Q: The target is a nucleotide kinase from a Bacteroidota bacterium, possibly a single domain: MEAHPVFFITGETRSGKTTALRSVIGNLPDYTGRLKGWTTPALYERNRHTGYDLEFIGENHSLPFCRKEATEGWIKLGRFWFNPGTMQEGYGILGSATPETTSLIVIDEIGPFDLTGKLWGPFLNHRQTYAGIYLLLVVRTALLEKVWHQWHLSPLAIWDPAQEPEKEIRFLEILKSCIRSN

The starting minibinder is: MTAKQRRALFYYEFFLAFAEDFSKMPPRVLRRFGFSDETIELLKNVSELSDEELEAIVRRVFFGE

Predicted complex (target, then binder):
Amino acid sequence: MEAHPVFFITGETRSGKTTALRSVIGNLPDYTGRLKGWTTPALYERNRHTGYDLEFIGENHSLPFCRKEATEGWIKLGRFWFNPGTMQEGYGILGSATPETTSLIVIDEIGPFDLTGKLWGPFLNHRQTYAGIYLLLVVRTALLEKVWHQWHLSPLAIWDPAQEPEKEIRFLEILKSCIRSN
Amino acid sequence: MTAKQRRALFYYEFFLAFAEDFSKMPPRVLRRFGFSDETIELLKNVSELSDEELEAIVRRVFFGE
């Protein structure tokens, strides 16, 4: 089984990975109709981190993903309560992707719970469903090798925006050379 | 695979990953998510459900079948 091609944005917690991802997406205007997935902006209340939303690419649409505050009908994973309705929407988007309509699936972020088969891990387990579609995954540096080994991925580019901000242009060049425009 | 088939697979995997968590929710919450009263009763013993029963739940809740 050949390894599946992937792009990584990596770095430490709070190193600006989501901001960098938004910049990459913003520099892909001729490709927007062929991207599926989301960014995951952090939410703050009085300078305290309260949770995350999923912000869906190309839809001007966000949903509450998780919160530190206990919420009825949500699922507790670690320190956060996760919204199952938002997870259902995410899986709907992933299931809508085909090689004919989609060049790149973007998932912000793959973390420890995904590695244990929660959140988005089940999607990555089913390689046939994203065959022919490139992945862009946001992953903390400490988890990077675990992620690509677990799902048999082949990194085409790895970019740490905090350590190498100047490499955004090269990362975009490689990405554009692989994915199809609108 | 068709887009419908991919969604069915992913909704099935999503439900399997969190079936125990769903089984612990109050019935009113499960109804808002789309579970029928019959499905809510089945979830009381989620570990005893067959693969066929789990698949039927996914079809009813996530595809409206």

A: All structures and binding effects here are computed, not measured.

Q: What happens to affinity with R7A?

A: Predicted affinity holds about steady, so the start remains the working design. Binder Arg7 lies against target Gly92 and Gly95, which alanine only grazes, suggesting that the long side chain adds little.

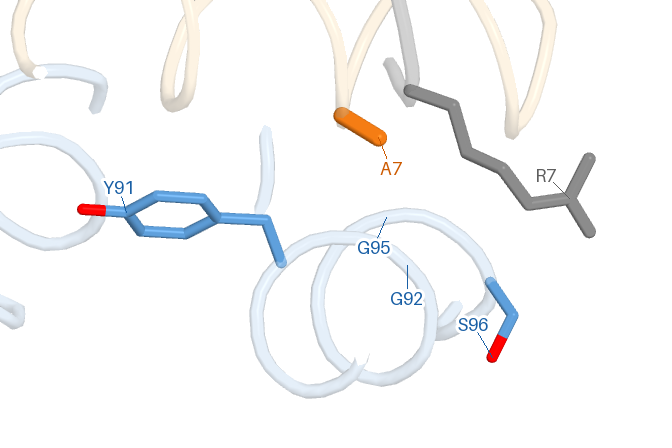
R7A beside target Gly92 and Gly95, with the old side chain gray, the new one orange and target residues blue. Throughout, dashed lines are the polar contacts of just the one model drawn; the description keeps to bonds found in a majority of the models.

Q: Does F18G+F33Y weaken the interaction?

A: Yes, the predicted interaction is far weaker. Binder Phe18 nestles among target Ile75, Leu77, Met87 and Lys118, while binder Phe33 meets target Pro84. No reliable pose emerges, but glycine plausibly leaves a hydrophobic patch uncovered and loosens the first helix.

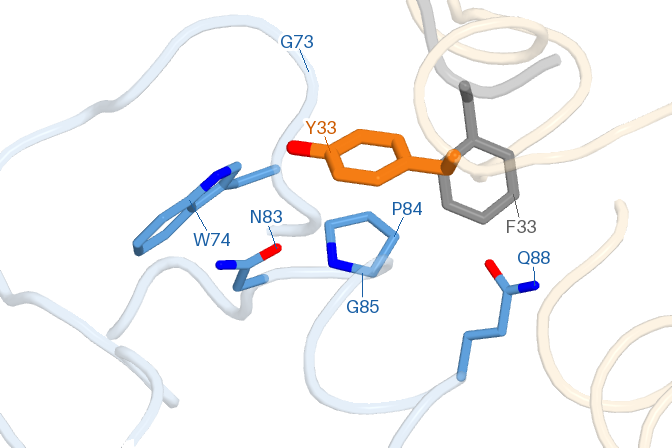
F33Y near target Gly73 and Pro84.

Q: Does R7G+F14H bind more tightly or more loosely?

A: Much more loosely, by prediction, with no dependable placement. Binder Phe14 normally sits against target Pro84, Met87 and Tyr91. Polar histidine may suit that greasy surface poorly, and glycine may destabilize the helix.

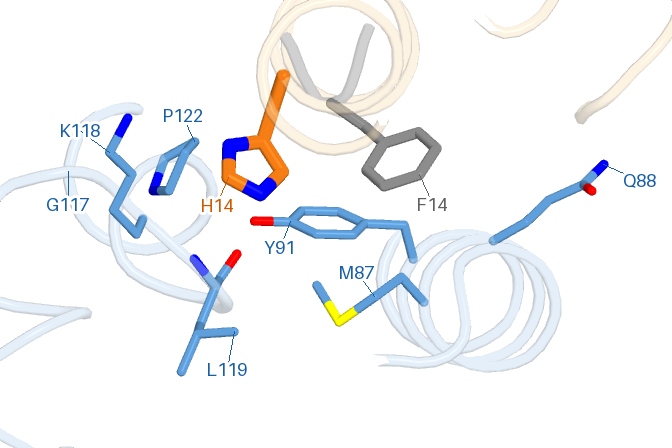
F14H near target Met87 and Tyr91.

Q: What does R6Y+R28H do to affinity?

A: Computed affinity falls sharply. Binder Arg6 hydrogen-bonds to the backbone of target Ala97, and binder Arg28 forms a salt bridge with target Glu72. Losing either could matter, but the candidate's pose is too uncertain to tell.

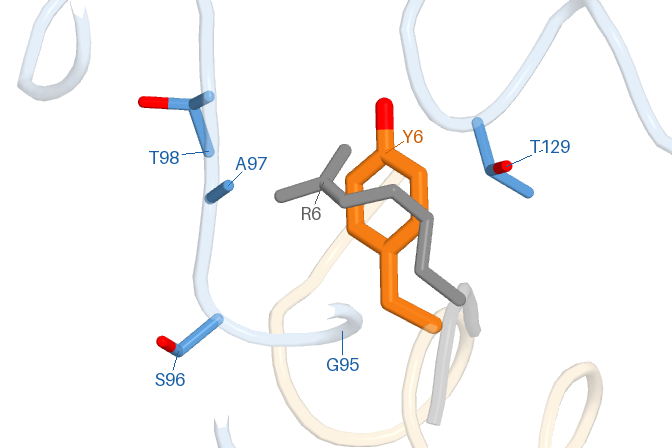
R6Y near target Gly95, Ala97 and Thr98.

Q: Does F33N weaken binding?

A: Yes, predicted binding weakens. Asparagine only brushes target Gly73 and Pro84, and binder Met25 loses contact with target Ile75. A broad ring probably covers the proline better than a small polar group.

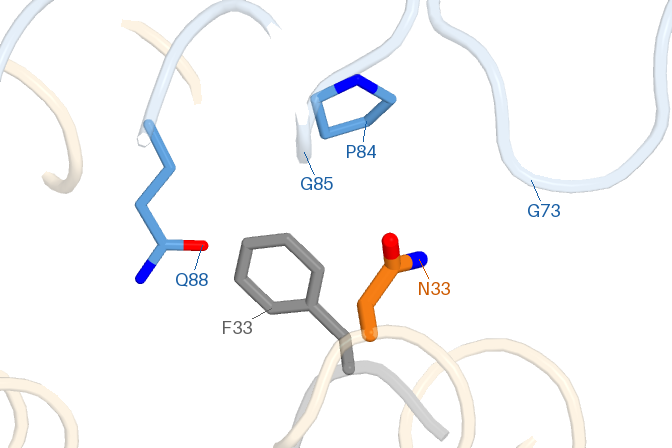
F33N beside target Gly73 and Pro84.

Q: Is F33Y+L42K tighter or looser?

A: Tighter in the prediction, and it becomes the working design. Binder Tyr33 keeps a ring against target Pro84, and also touches target Gly73 and hydrogen-bonds to its backbone. Binder position 42 has no stable target contact before or after, so tyrosine is the more visible explanation, though neither swap is isolated.

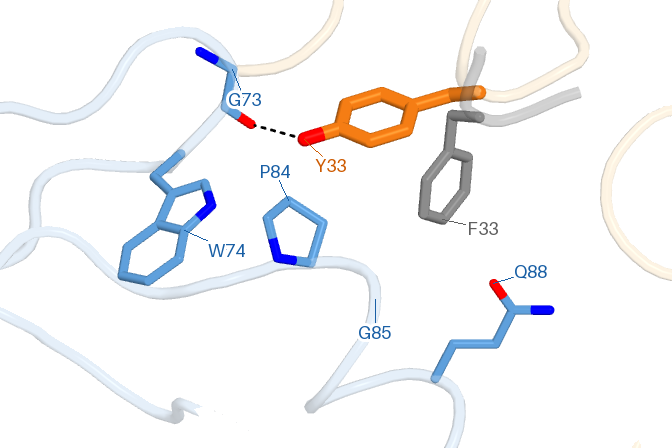
F33Y with target Gly73, Trp74 and Pro84.

Q: How does affinity respond to M25F?

A: Modelled affinity drops steeply, and no trustworthy pose remains. Met25, in a binder loop, rests on target Gly73 and Ile75. Its flexible chain may fit where a rigid ring is awkward.

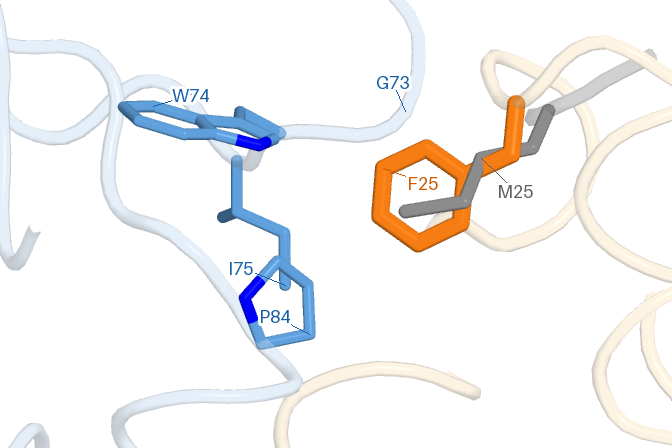
M25F laid onto the earlier design's pose, near target Gly73 and Ile75.

Q: Does F14Y+F62V weaken the interaction?

A: Yes, the predicted loss is large. Binder Tyr14 trades packing against target Pro84 for a hydrogen bond to its backbone, while Val62, in the binder's fourth helix, loses the contact with target Gln88. The new bond apparently cannot repay the lost packing.

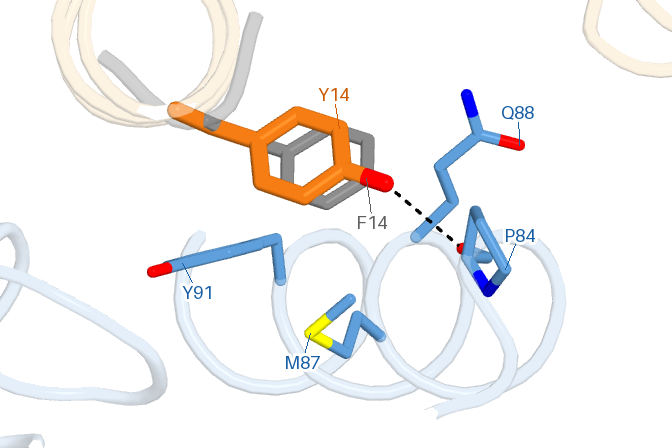
F14Y among target Pro84, Met87, Gln88 and Tyr91.

Q: Does F18A+D21I hold more tightly or more loosely?

A: Far more loosely, as modelled. Binder Ile21 touches target Ile75 just as aspartate does, but binder Ala18 gives up the ring's hydrophobic contacts and scarcely reaches target Lys118. The pose shifts and other first-helix contacts disappear, suggesting that the ring acts as an anchor.

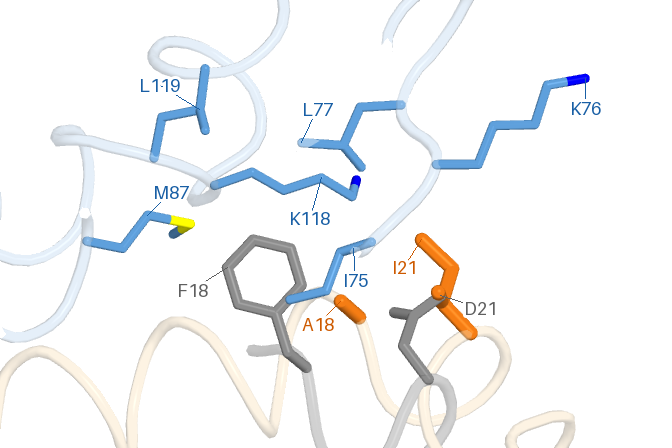
F18A+D21I near target Ile75, Leu77, Met87 and Lys118.

Q: What happens to affinity with M25N+F62H?

A: Predicted affinity falls a long way. Both swaps put polar groups where hydrophobic ones lean on the target, at its Gly73, Ile75 and Gln88. Without a credible pose, the cause stays unresolved.

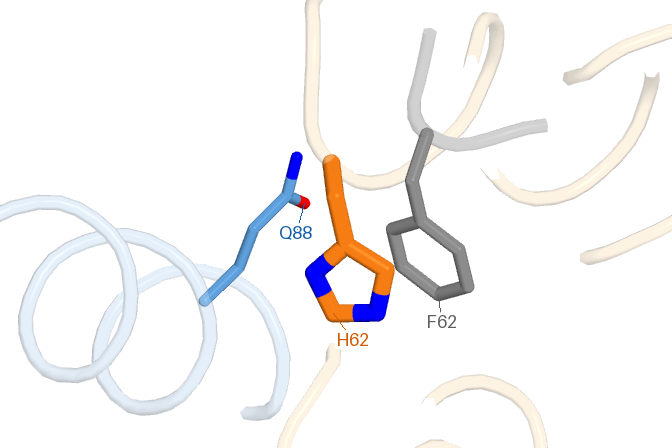
F62H laid onto the earlier design's pose, beside target Gln88.

Q: Does F10W+F22V weaken binding?

A: Yes, severely in the prediction, which cannot place the binder reliably. Binder Phe10 fits among target Tyr91, Leu94, Gly95, Phe123 and Thr129, and binder Phe22 covers target Pro84. Tryptophan may crowd the first site, and valine may underfill the second.

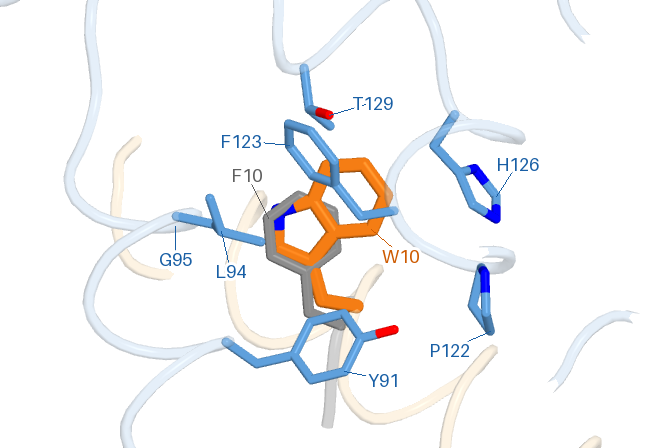
F10W among target Tyr91, Leu94 and Phe123.

Q: Is D21E+M25F tighter or looser than the working design?

A: It is predicted to be looser. Binder Glu21 still touches target Ile75, but binder Phe25 meets target Gly73 and Trp74, giving up methionine's contact with Ile75. The loss is milder than with M25F alone, so glutamate may partly compensate.

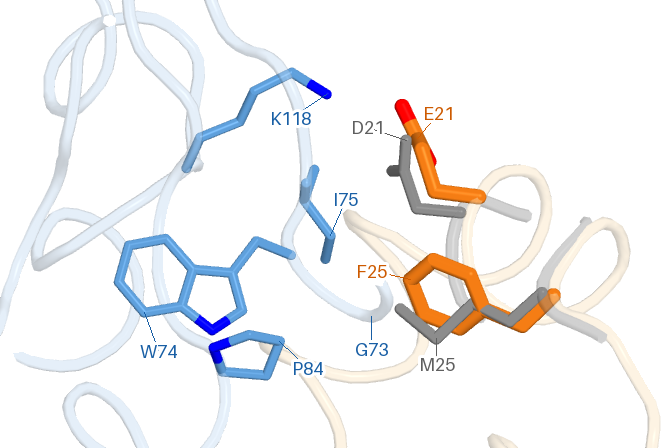
D21E+M25F near target Gly73, Trp74 and Ile75.

Q: What does R6L+F14W do to affinity?

A: Computed affinity falls heavily. Binder Leu6 lacks the hydrogen bond to target Ala97, while binder Trp14 keeps target Met87 and Tyr91 but loses Pro84. Both the missing bond and the oversized ring could contribute.

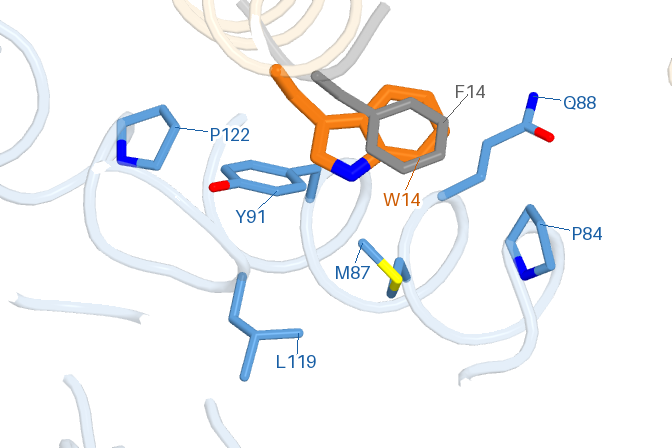
F14W near target Pro84, Met87 and Tyr91.

Q: Does S47K+V58S weaken the interaction?

A: No, the predicted interaction tightens, and both swaps join the working design. Neither binder site, 47 in a loop or 58 in the fourth helix, touches the target consistently before or after. Binder Phe62 gains a backbone hydrogen bond to target Gln88, hinting at an indirect effect that the contacts do not fully explain.

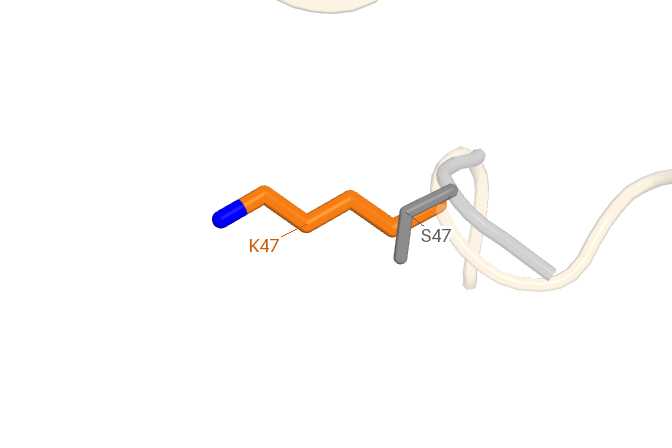
S47K, with no target residue close enough to be drawn.

Q: Does R6Q bind more tightly or more loosely?

A: More tightly, by prediction, so it is carried forward. Like arginine, binder Gln6 hydrogen-bonds to the backbone of target Gly95 and Ala97 and lies against Gly95 and Thr129. Binder Phe10 gains contact with target His126. The shorter, neutral chain may let the helix settle better, though such similar contacts leave the reason uncertain.

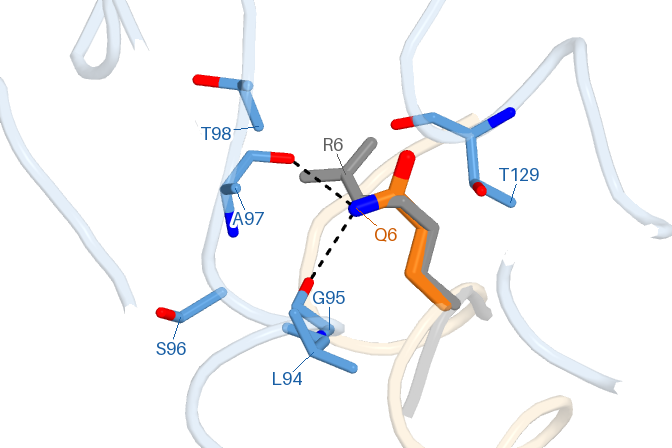
R6Q beside target Gly95, Ala97 and Thr129.

Q: How does affinity change with L9P+E13I?

A: Predicted affinity plunges. Binder Pro9 loses contact with target His126, and binder Ile13 touches that histidine without glutamate's hydrogen bond. Binder Gln6 also loses both its hydrogen bonds, consistent with proline distorting the first helix. A new salt bridge between binder Asp21 and target Lys118 does not rescue the candidate.

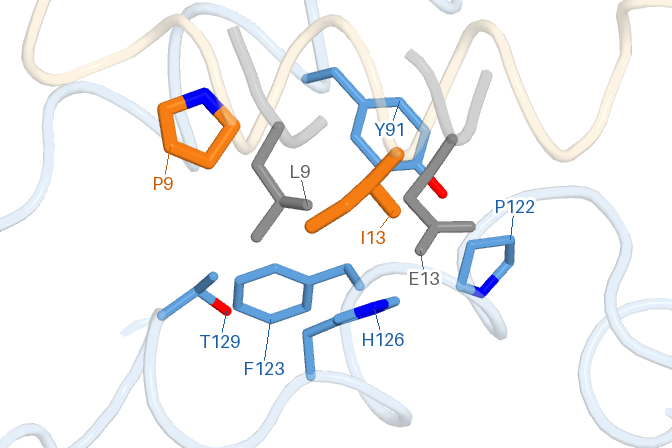
L9P+E13I near target Pro122 and His126.

Q: Does R7F+L9M weaken binding?

A: Yes, modelled binding is much weaker. Binder Met9 keeps target His126, but binder Phe7 leaves target Gly95 for Gln88 and Tyr91, and binder Gln6 loses its bond to target Ala97. Since alanine is tolerated at position 7, the added ring seems a likelier cause than the missing arginine, although methionine may contribute.

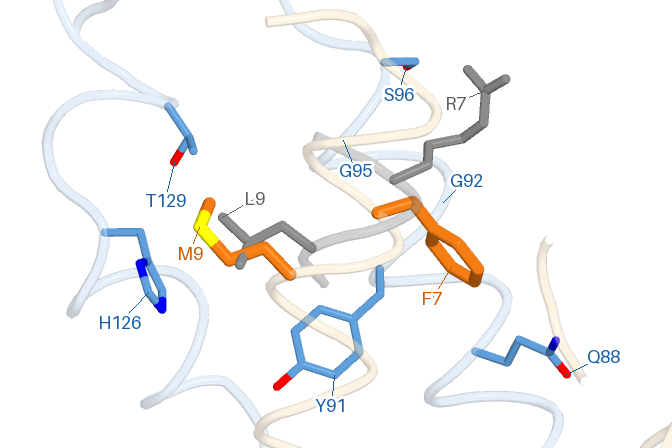
R7F+L9M near target Gln88, Tyr91, Gly92 and His126.

Q: Which design comes out best overall?

A: The one carrying R6Q+F33Y+L42K+S47K+V58S, which is predicted to bind far better than the start, with a confidently modelled interface.

Its sequence is: MTAKQQRALFYYEFFLAFAEDFSKMPPRVLRRYGFSDETIEKLKNVKELSDEELEAISRRVFFGE

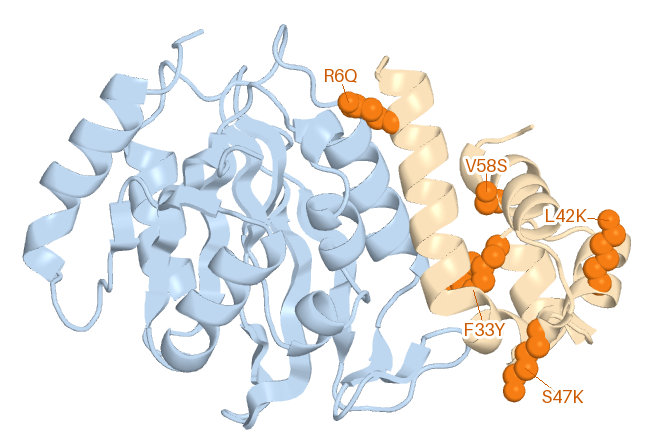
The final complex, with the target pale blue, the binder pale orange and side chains that differ from the start as orange spheres.

Q: What does this target want from a binder?

A: The predictions favor phenylalanines at binder positions 10, 14 and 18, along one helix face, covering the hydrophobic surface formed by target Ile75, Met87, Tyr91, Phe123 and their neighbours. That evidence comes from paired swaps, as does the case for keeping binder Phe22 and Phe62, Glu13 with its hydrogen bond, and Arg28 with its salt bridge.

Around this core, they favor binder side chains that both pack and bond to the target's backbone, namely glutamine at 6 and tyrosine at 33, along with flexible methionine at 25. Binder Lys42, Lys47 and Ser58 accompany predicted gains without lasting target contact. The predictions argue against resizing the core rings or making them polar, putting glycine or proline in the first helix, shrinking position 33 to asparagine, and adding a ring at 25 or, less certainly, at 7.